# Substitutions in a nanobody against a type I restriction enzyme R protein domain

The target is the type I restriction enzyme R protein N-terminal domain-containing protein from Thermodesulfobacteriales.

Target sequence: MELREFFLARGFPEDTLKEPPEVLLNLGLSPQRVRAAFVVVSEGRPLMVADYAPGAVRSRLRALLAYARLAFPRTPPPLVLQTNGREFVLAEVTSGKEIAFGGPEVLPSFEELKARPSPPPVERRRIPVEERVLFIHSTGG

Starting nanobody, numbered sequentially along the chain: DVQLVESGGGLVQPGGSLRLSCAASESIVSRYSMAWYRQGPGEQRELVAVIYLSGDTDYADSVKGRFTISRDNAKNMVYLLMSNLRPEDTAVYYCNRYYRGPWGQGTQVTVSS

Predicted structure:
């Protein structure tokens, strides 16, 4: 199942399912361009970054958190969702903590997601750390 | 369907203690971070405490040092131990998965002399 179709089937408005920005990393010999599968945005406010990849969902979570922080440093989404199509892990961007693990039922409703407080902006000093984390995971480590 | 039943509320004098309990209808306490919320008269529901999957906890500033959240995965229970209660703690208390519905009926806590 495509993630976009999954979100639509769960009642997310189509106009909230947006193309995520590309994050450009210039830490190696050539630029690396990283993008998640999509982002949920309501009234200009990012609510969730979601990604699909095969394999272990927990091993990819730190990279998805780094991507979310770099893509939306001023207005980070409150949550990220990582899935391999069968397993789903939900994490809070501010704390970096996993808050749910299971099947498709892990995804909150659109209204539940809208009700979460907006995280504060990412501190400038954290940006290089997040860039290194994302770079390591995008190059296979 | 997930059902959550809160209990242990009541009338207590300022400075007193109560322990709230939350029984879940399914084995969700081990798969979700769990939280206690409260809603005072005419107020919006607010987060009081969260216990993460890792076992880490966090609290609203207004209750920090007075309230303790805990869970028992085997019994599918979440608890809130409230100490040194103040009149401003008067509210209906709700248990749920962290930032998820649906909501139960809650349990009333009233702190009054």
């Amino acid at each position: 199942m495509e993630l976009r179709e999954f979100f639509l089937a769960r009642g997310f408005p189509e106009d909230t399912l947006k193309e995520p920005p590309e994050v450009l990393l210039n830490l190696g010999l050539s630029p690396q361009r990283v993008r998640a599968a999509f982002v949920v945005v309501s009234e200009g406010r990012p609510l969730m970054v979601a990604d699909y990849a095969p394999g272990a969902v927990r091993s990819r979570l730190r990279a998805l958190l780094a991507y979310a922080r770099l893509a939306f440093p001023r207005t980070p989404p409150p949550l990220v969702l990582q899935t391999n199509g069968r397993e789903f892990v939900l994490a809070e961007v501010t704390s970096g903590k996993e808050i749910a693990f299971g099947g498709p039922e892990v995804l909150p409703s659109f209204e539940e997601l809208k009700a979460r407080p907006s995280p504060p902006p990412v501190e400038r000093r954290r940006i290089p750390v997040e860039e290194r984390v994302l770079f390591i995971h995008s190059t296979g480590g | 369907d997930v059902q959550l039943v809160e209990s242990g509320g009541g009338l207590v004098q300022p400075g007193g203690s109560l322990r709230l309990s939350c029984a879940a209808s399914e084995s969700i306490v081990s798969r979700y971070s769990m939280a206690w919320y409260r809603q005072g008269p005419g107020e919006q529901r607010e987060l009081v405490a969260v216990i993460y999957l890792s076992g880490d906890t966090d609290y609203a500033d207004s209750v920090k040092g007075r309230f303790t959240i805990s869970r028992d995965n085997a019994k599918n229970m979440v608890y809130l131990l409230m100490s040194n209660l103040r009149p401003e703690d008067t509210a209906v208390y709700y248990c749920n998965r962290y930032y998820r519905g649906p909501w139960g009926q809650g349990t009333q806590v009233t702190v009054s002399s």

Every complex described here is a computer model, and every binding outcome is a prediction rather than a measurement.

## Valine 29 to phenylalanine, arginine 31 to lysine

Q: What happens when these two CDR1 residues of the binder change together?

A: Predicted affinity increases, and this candidate becomes the running best. Position 29 has no stable target contact before or after. Lys31 keeps the arginine's backbone hydrogen bond to target Phe101 and its salt bridge to target Glu105. The contacts do not explain the gain, and neither substitution can be credited alone.

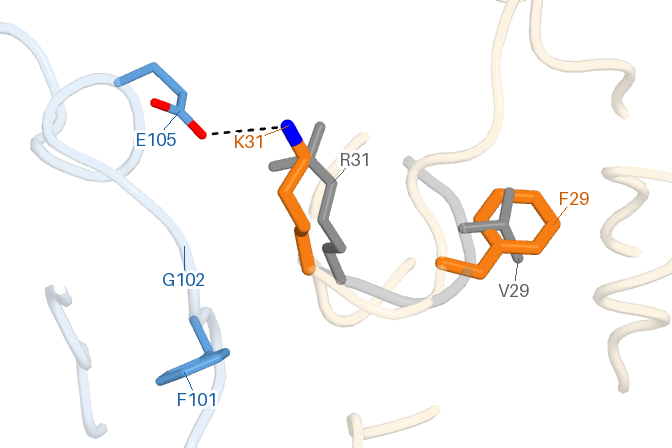
Valine 29 to phenylalanine and arginine 31 to lysine, with old side chains gray, new ones orange, and target Phe101, Gly102 and Glu105 blue. Here and below, any dashes link polar atoms that lie close in one sampled model; the description keeps to bonds found in a majority of the models.

## Lysine 31 to tyrosine

Q: How does an aromatic ring fare at this CDR1 position?

A: Predicted binding is essentially unchanged, so Lys31 stays. Tyrosine gives up the salt bridge to target Glu105 but retains the hydrogen bond to target Phe101. That bond joins two backbones, which probably explains why such different side chains are tolerated.

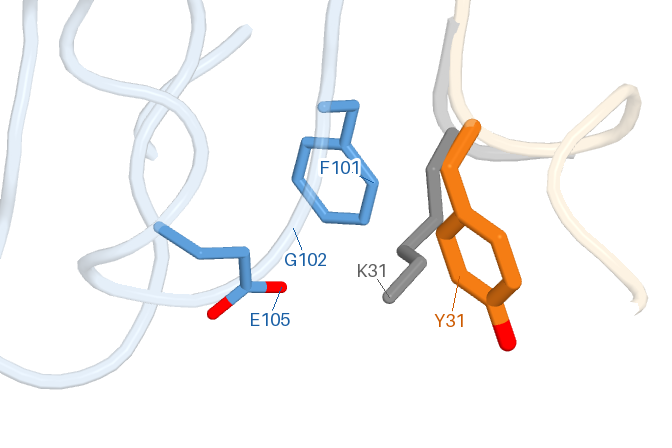
Lysine 31 to tyrosine, beside target Phe101 and Glu105.

## Tyrosine 52 to tryptophan

Q: What does a larger ring do in CDR2?

A: It is predicted to be about neutral, and Tyr52 is retained. The tyrosine hydrogen-bonds to target Glu92 and lies against target Lys97 and Ile99. Tryptophan loses the bond but covers the same two residues, suggesting that broad aromatic packing matters more here than the hydroxyl.

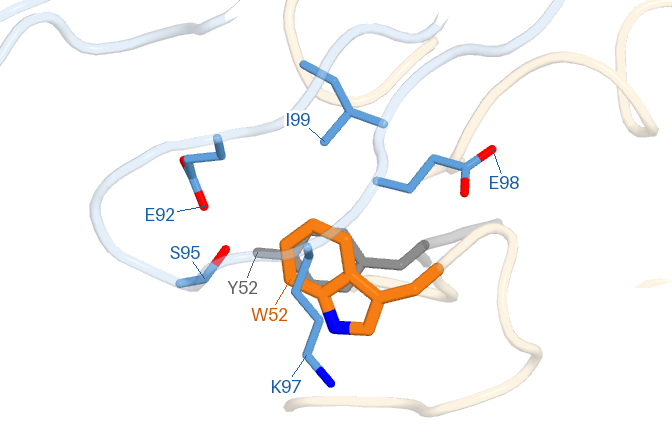
Tyrosine 52 to tryptophan, with target Glu92, Lys97 and Ile99.

## Tyrosine 52 to arginine, leucine 53 to tyrosine

Q: What follows from placing a charge and a ring side by side in CDR2?

A: Predicted affinity falls sharply. Arg52 forms a salt bridge with target Glu92, but sits near the positive Lys97 and no longer covers Ile99. Tyr53 keeps the leucine's packing on target Glu98, Ile99 and Ala100, reaches Phe101, and hydrogen-bonds to Arg58 and Glu98. Repulsion and lost packing at 52 may outweigh these additions, though the two effects are not separated.

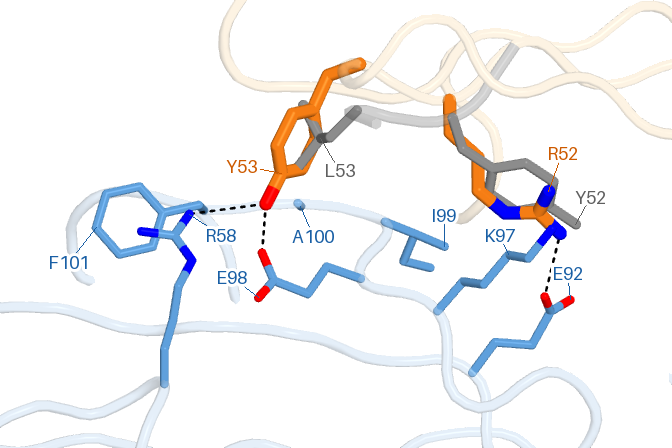
Tyrosine 52 to arginine and leucine 53 to tyrosine, with target Arg58, Glu92 and Lys97 through Phe101.

## Tyrosine 52 to isoleucine, leucine 53 to methionine

Q: And if both positions carry nonaromatic, hydrophobic side chains?

A: The candidate ranks far lower. Ile52 touches only target Lys97, losing Glu92 and Ile99, while Met53 preserves the leucine's contacts and adds target Phe101. Position 52 is the likelier cause, since a short, branched chain cannot span the surface that a ring does.

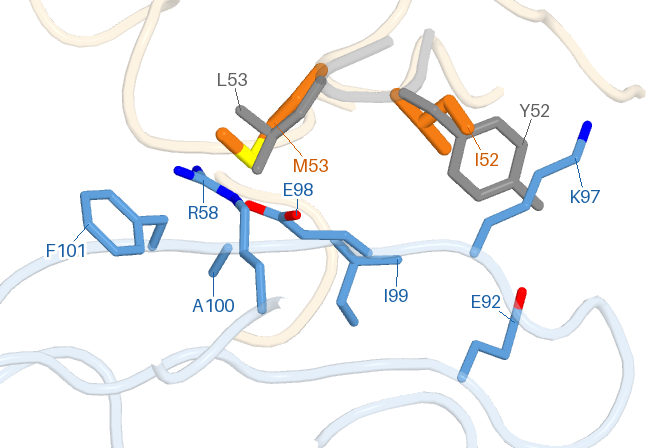
Tyrosine 52 to isoleucine and leucine 53 to methionine, with target Glu92 and Lys97 through Phe101.

## Tyrosine 52 to valine, leucine 53 to glycine

Q: How does the binder respond when both side chains shrink?

A: Predicted binding is greatly reduced. The model cannot place this candidate reliably, so its contacts are unknown. The pair plausibly removes much of the surface that CDR2 lays over the target strand from Lys97 to Ala100.

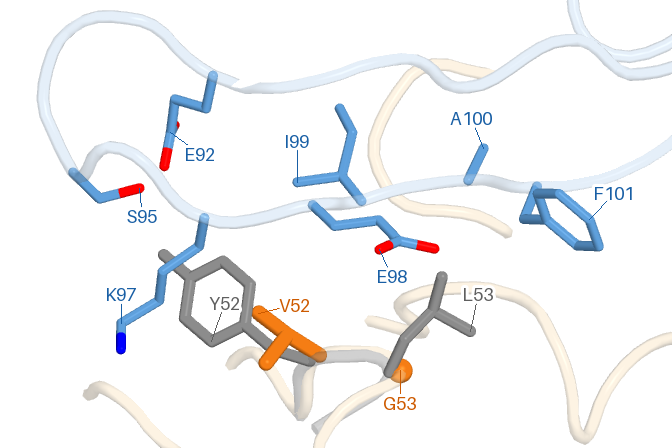
Tyrosine 52 to valine and leucine 53 to glycine, overlaid on the earlier pose near target Glu92 and Lys97 through Phe101.

## Serine 33 to glutamine

Q: What does a longer polar side chain do at this CDR1 site?

A: It is predicted to be strongly deleterious. Ser33 sits against target Ile99, with a backbone-to-backbone hydrogen bond and another from its hydroxyl to that residue's backbone. The glutamine candidate has no dependable pose. Chains this close together may leave no room for it.

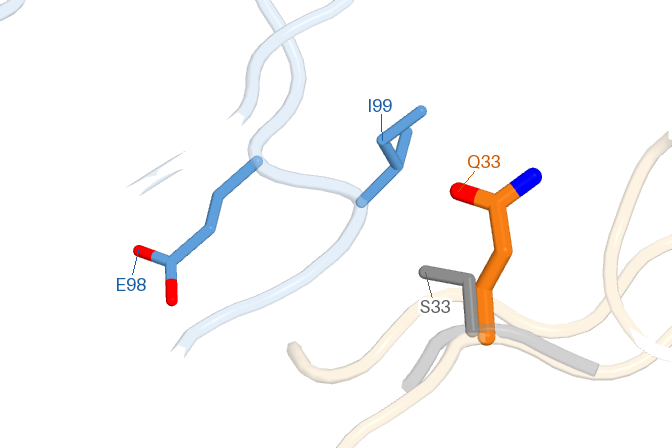
Serine 33 to glutamine, beside target Glu98 and Ile99.

## Aspartate 56 to asparagine

Q: What is the effect of trading this CDR2 acid for its amide?

A: Predicted affinity decreases. Asp56 forms a salt bridge with target Lys97, whereas Asn56 only grazes the lysine. Because the two side chains are similar in size and shape, the negative charge is probably what counts.

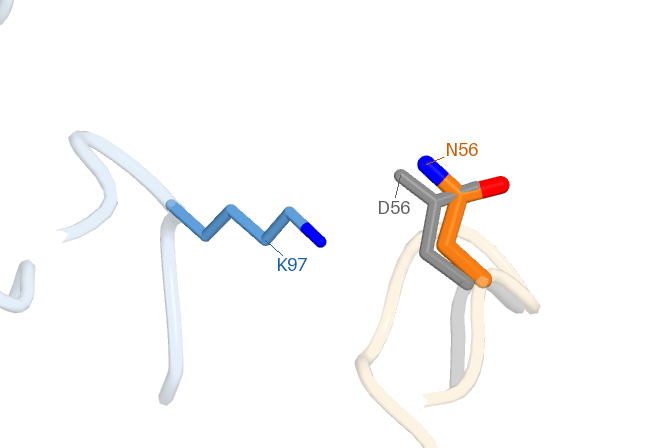
Aspartate 56 to asparagine, opposite target Lys97.

## Arginine 100 to tyrosine

Q: How does exchanging a charge for a ring play out in CDR3?

A: Predicted binding is improved, and Tyr100 is carried forward. The arginine had a salt bridge to target Glu112 and a hydrogen bond to the backbone of Glu105. Tyrosine instead nestles against target Leu90, Val106, Pro108 and Glu112, and hydrogen-bonds to the Val106 backbone. Binder Tyr99 also gains contacts with target Leu79 and Glu92. Covering this largely nonpolar patch seems worth more than the ion pair.

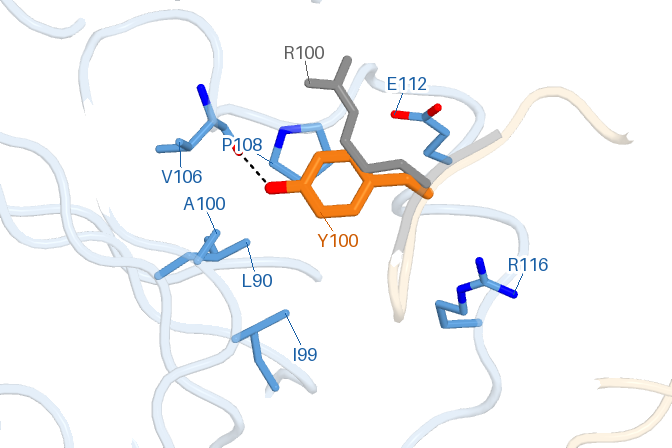
Arginine 100 to tyrosine, among target Leu90, Val106, Pro108 and Glu112.

## Tyrosine 32 to arginine

Q: What about the opposite exchange, a ring for a charge, in CDR1?

A: Predicted affinity rises, and Arg32 joins the running best. Tyr32 rested on target Ala100 and Val106. Arginine keeps Ala100, hydrogen-bonds to the backbone of target Phe101, and takes over the Glu105 salt bridge from binder Lys31. Its long stem and charged tip appear to suit a site that is both nonpolar and acidic.

CDR3 also rearranges, which may contribute. Binder Arg97 now pairs with target Glu112, Tyr98 bonds to target Arg116, and Tyr99 occupies the Leu90 patch while Tyr100 moves toward target Pro117.

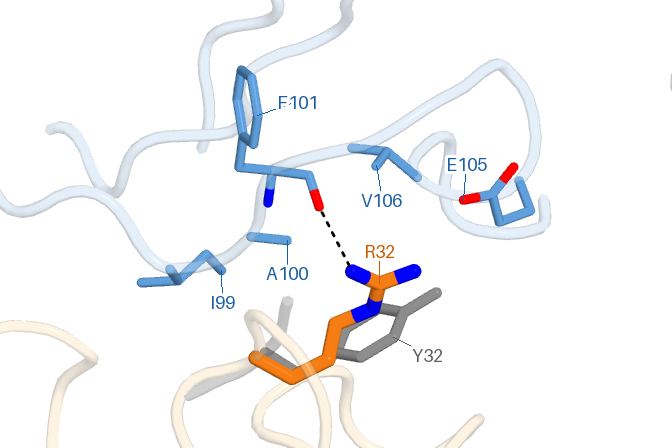
Tyrosine 32 to arginine, with target Ala100, Phe101, Glu105 and Val106.

## Tyrosine 52 to isoleucine

Q: What does isoleucine do at this CDR2 position when Leu53 is left alone?

A: Predicted affinity drops steeply. Ile52 again keeps only target Lys97, giving up the hydrogen bond to Glu92 and the packing on Glu92 and Ile99. This substitution is therefore sufficient for a large predicted loss. Since tryptophan was tolerated without the bond, the missing ring surface is the better explanation.

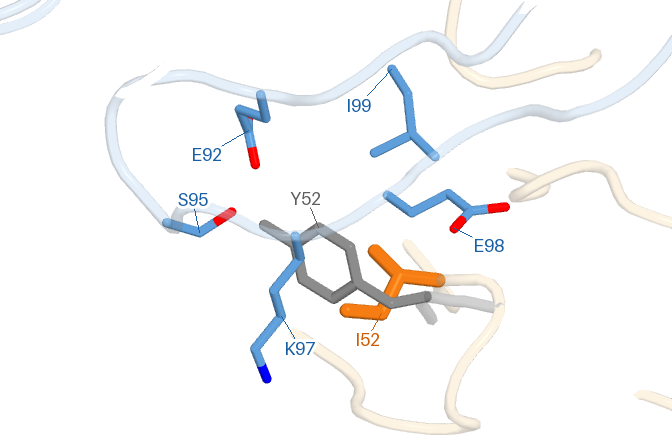
Tyrosine 52 to isoleucine, with target Glu92, Lys97 and Ile99.

## Tyrosine 52 to asparagine

Q: How does a small polar residue fare in the same place?

A: This candidate ranks much lower, and no trustworthy pose emerges. Asparagine can donate hydrogen bonds, but it is probably too short and polar to replace a ring lying across target Lys97 and Ile99.

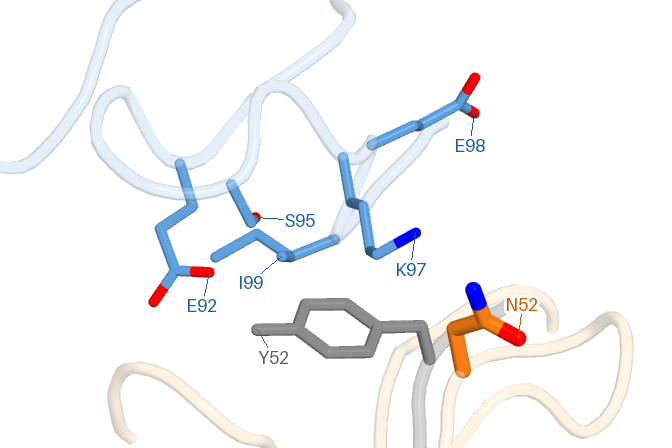
Tyrosine 52 to asparagine, overlaid on the earlier pose near target Glu92, Lys97 and Ile99.

## Tyrosine 98 to proline, proline 102 to isoleucine

Q: What happens when CDR3 gains a proline at one position and loses one at another?

A: Predicted binding is severely reduced. Binder Tyr98 packed against target Glu92, Ile99 and Arg116, hydrogen-bonding to Glu92 and, through its backbone, to Arg116. Pro98 merely brushes Ile99. Position 102 goes from a faint contact with target Glu112 to none, and the salt bridges of binder Arg32 and Arg97 disappear. Losing Tyr98 is the likely driver, although either substitution could reshape the loop.

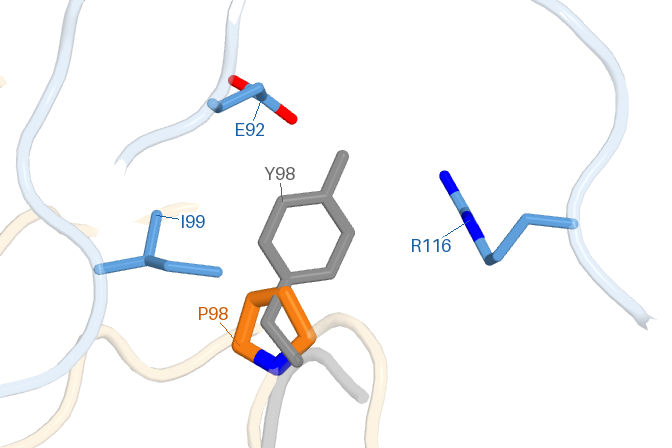
Tyrosine 98 to proline, with target Glu92, Ile99 and Arg116.

## Leucine 53 to threonine, glycine 101 to aspartate

Q: What comes of adding polar side chains to both CDR2 and CDR3?

A: The pair is predicted to be deleterious. Thr53 trades the leucine's packing on target Glu98, Ile99 and Ala100 for a hydrogen bond to the Glu98 backbone. Binder Asp101 gains a backbone hydrogen bond to target Glu112, which glycine hardly touched, but brings two negative charges together. Binder Arg97 loses its salt bridge there. Either substitution could be responsible.

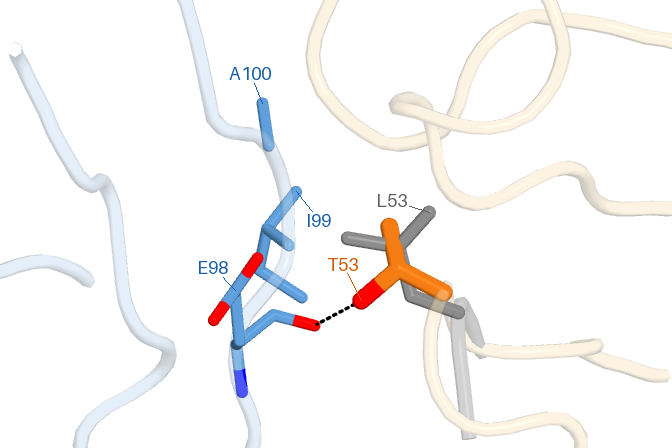
Leucine 53 to threonine, with target Glu98, Ile99 and Ala100.

## Arginine 97 to alanine

Q: What does shortening this CDR3 side chain to a methyl group do?

A: Predicted affinity decreases markedly. The salt bridge to target Glu112 vanishes, and alanine makes no lasting contact. Binder Tyr98 also loses target Arg116, and Tyr99 leaves target Leu90. The arginine may thus position the loop as well as supply a complementary charge.

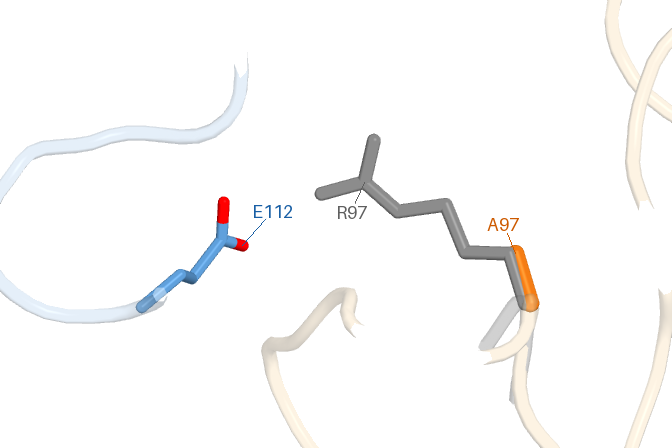
Arginine 97 to alanine, opposite target Glu112.

## Leucine 53 to threonine, aspartate 56 to asparagine

Q: How do these two CDR2 substitutions behave in combination?

A: They rank far below the running best. Thr53 again exchanges packing for a bond to the backbone of target Glu98, and Asn56 loses the salt bridge to target Lys97. Binder Arg97 also parts from target Glu112. Asn56 alone brought a smaller decline in an earlier background, so the losses may add up, but threonine is never tested alone.

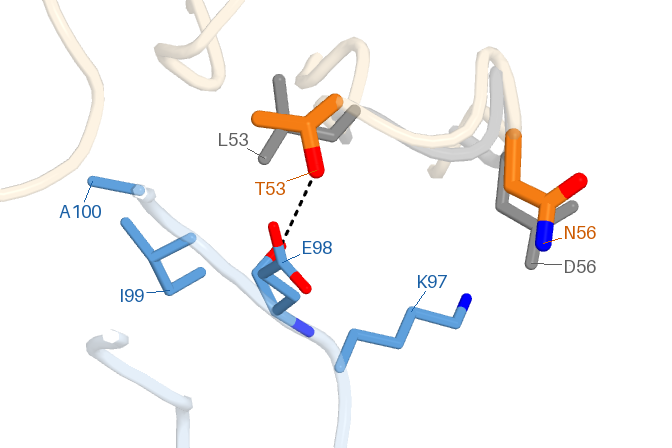
Leucine 53 to threonine and aspartate 56 to asparagine, with target Lys97 through Ala100.

## Tyrosine 100 to phenylalanine

Q: What is the effect of removing this CDR3 hydroxyl?

A: Predicted affinity falls. In the running best, binder Tyr100 rests on target Ala115, Arg116 and Pro117. Phe100 lies against target Pro108 and Glu112 instead, binder Tyr99 moves onto Arg116 and Pro117, and binder Arg32 and Arg97 lose their salt bridges. The hydroxyl may favor one loop arrangement, but it has no evident target partner in the running best to explain why.

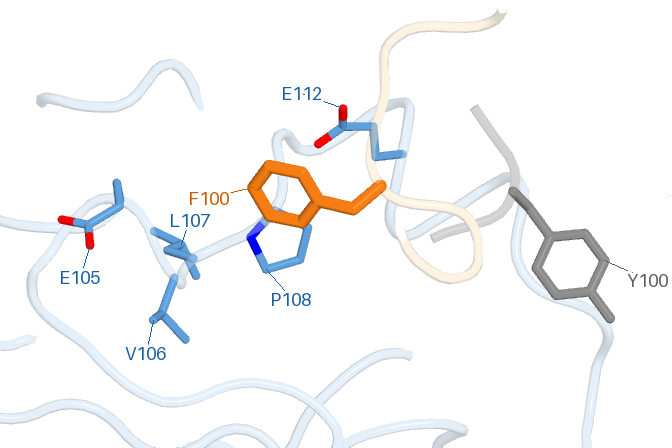
Tyrosine 100 to phenylalanine, with the old binder overlaid on the new pose near target Val106, Pro108 and Glu112.

## Serine 33 to alanine, leucine 53 to isoleucine

Q: What do two conservative substitutions, in CDR1 and CDR2, produce?

A: Predicted binding is reduced. Ala33 keeps the serine's backbone bond and packing with target Ile99, and Ile53 touches target Glu98, Ile99 and Ala100 just as leucine did. These contacts do not account for the decline. Farther off, binder Tyr99 leaves target Leu90 and Ala100, a shift that cannot be assigned to either substitution.

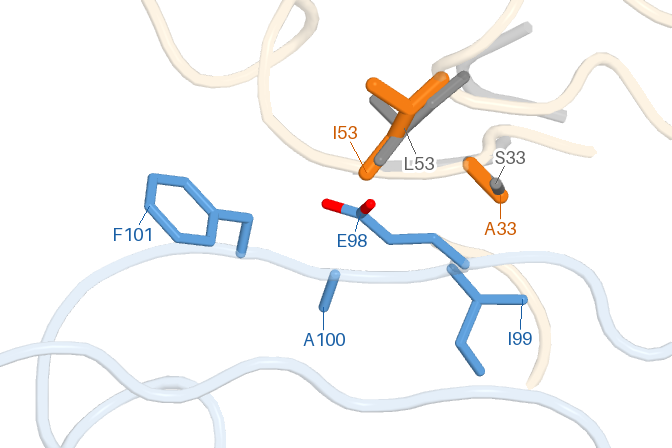
Serine 33 to alanine and leucine 53 to isoleucine, with target Glu98 through Phe101.

## The best design and what the target favors

The best design overall carries valine 29 to phenylalanine, arginine 31 to lysine, tyrosine 32 to arginine and arginine 100 to tyrosine. It ranks far higher than the starting nanobody, and its interface is modeled with confidence.

Final sequence: DVQLVESGGGLVQPGGSLRLSCAASESIFSKRSMAWYRQGPGEQRELVAVIYLSGDTDYADSVKGRFTISRDNAKNMVYLLMSNLRPEDTAVYYCNRYYYGPWGQGTQVTVSS

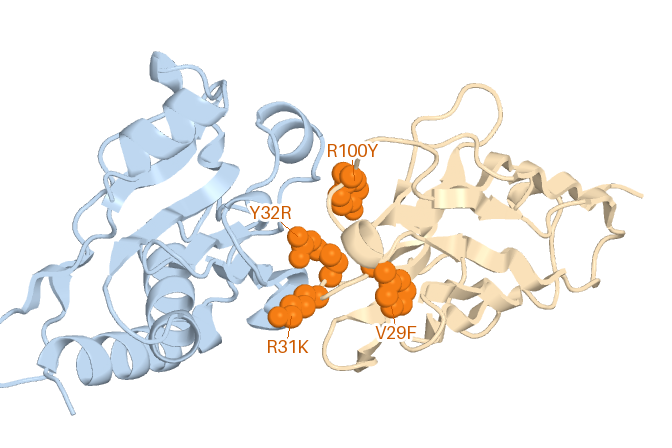
The whole final complex, with the target pale blue, the binder pale orange and the side chains that differ from the start as orange spheres.

The predictions favor a binder that follows the target strand from Lys97 to Phe101, with backbone hydrogen bonds from positions 31 and 33. Binder position 31 tolerates varied side chains, while 33 does best as a small serine. Position 52 calls for a large aromatic ring over target Lys97 and Ile99, with leucine the preferred neighbor at 53.

Three charge pairs are favored: binder Arg32 with target Glu105, binder Asp56 with target Lys97, and binder Arg97 with target Glu112. In CDR3, Tyr98 spans target Glu92, Ile99 and Arg116, while Tyr99 and Tyr100 cover the patch around Leu90 and the stretch from Ala115 to Pro117.

The models argue against a nonaromatic residue at 52, a bulky one at 33, and removing the charge at 56 or 97. Less certainly, because these come only in pairs, they disfavor proline at 98, threonine at 53, and like charges beside target Lys97 or Glu112.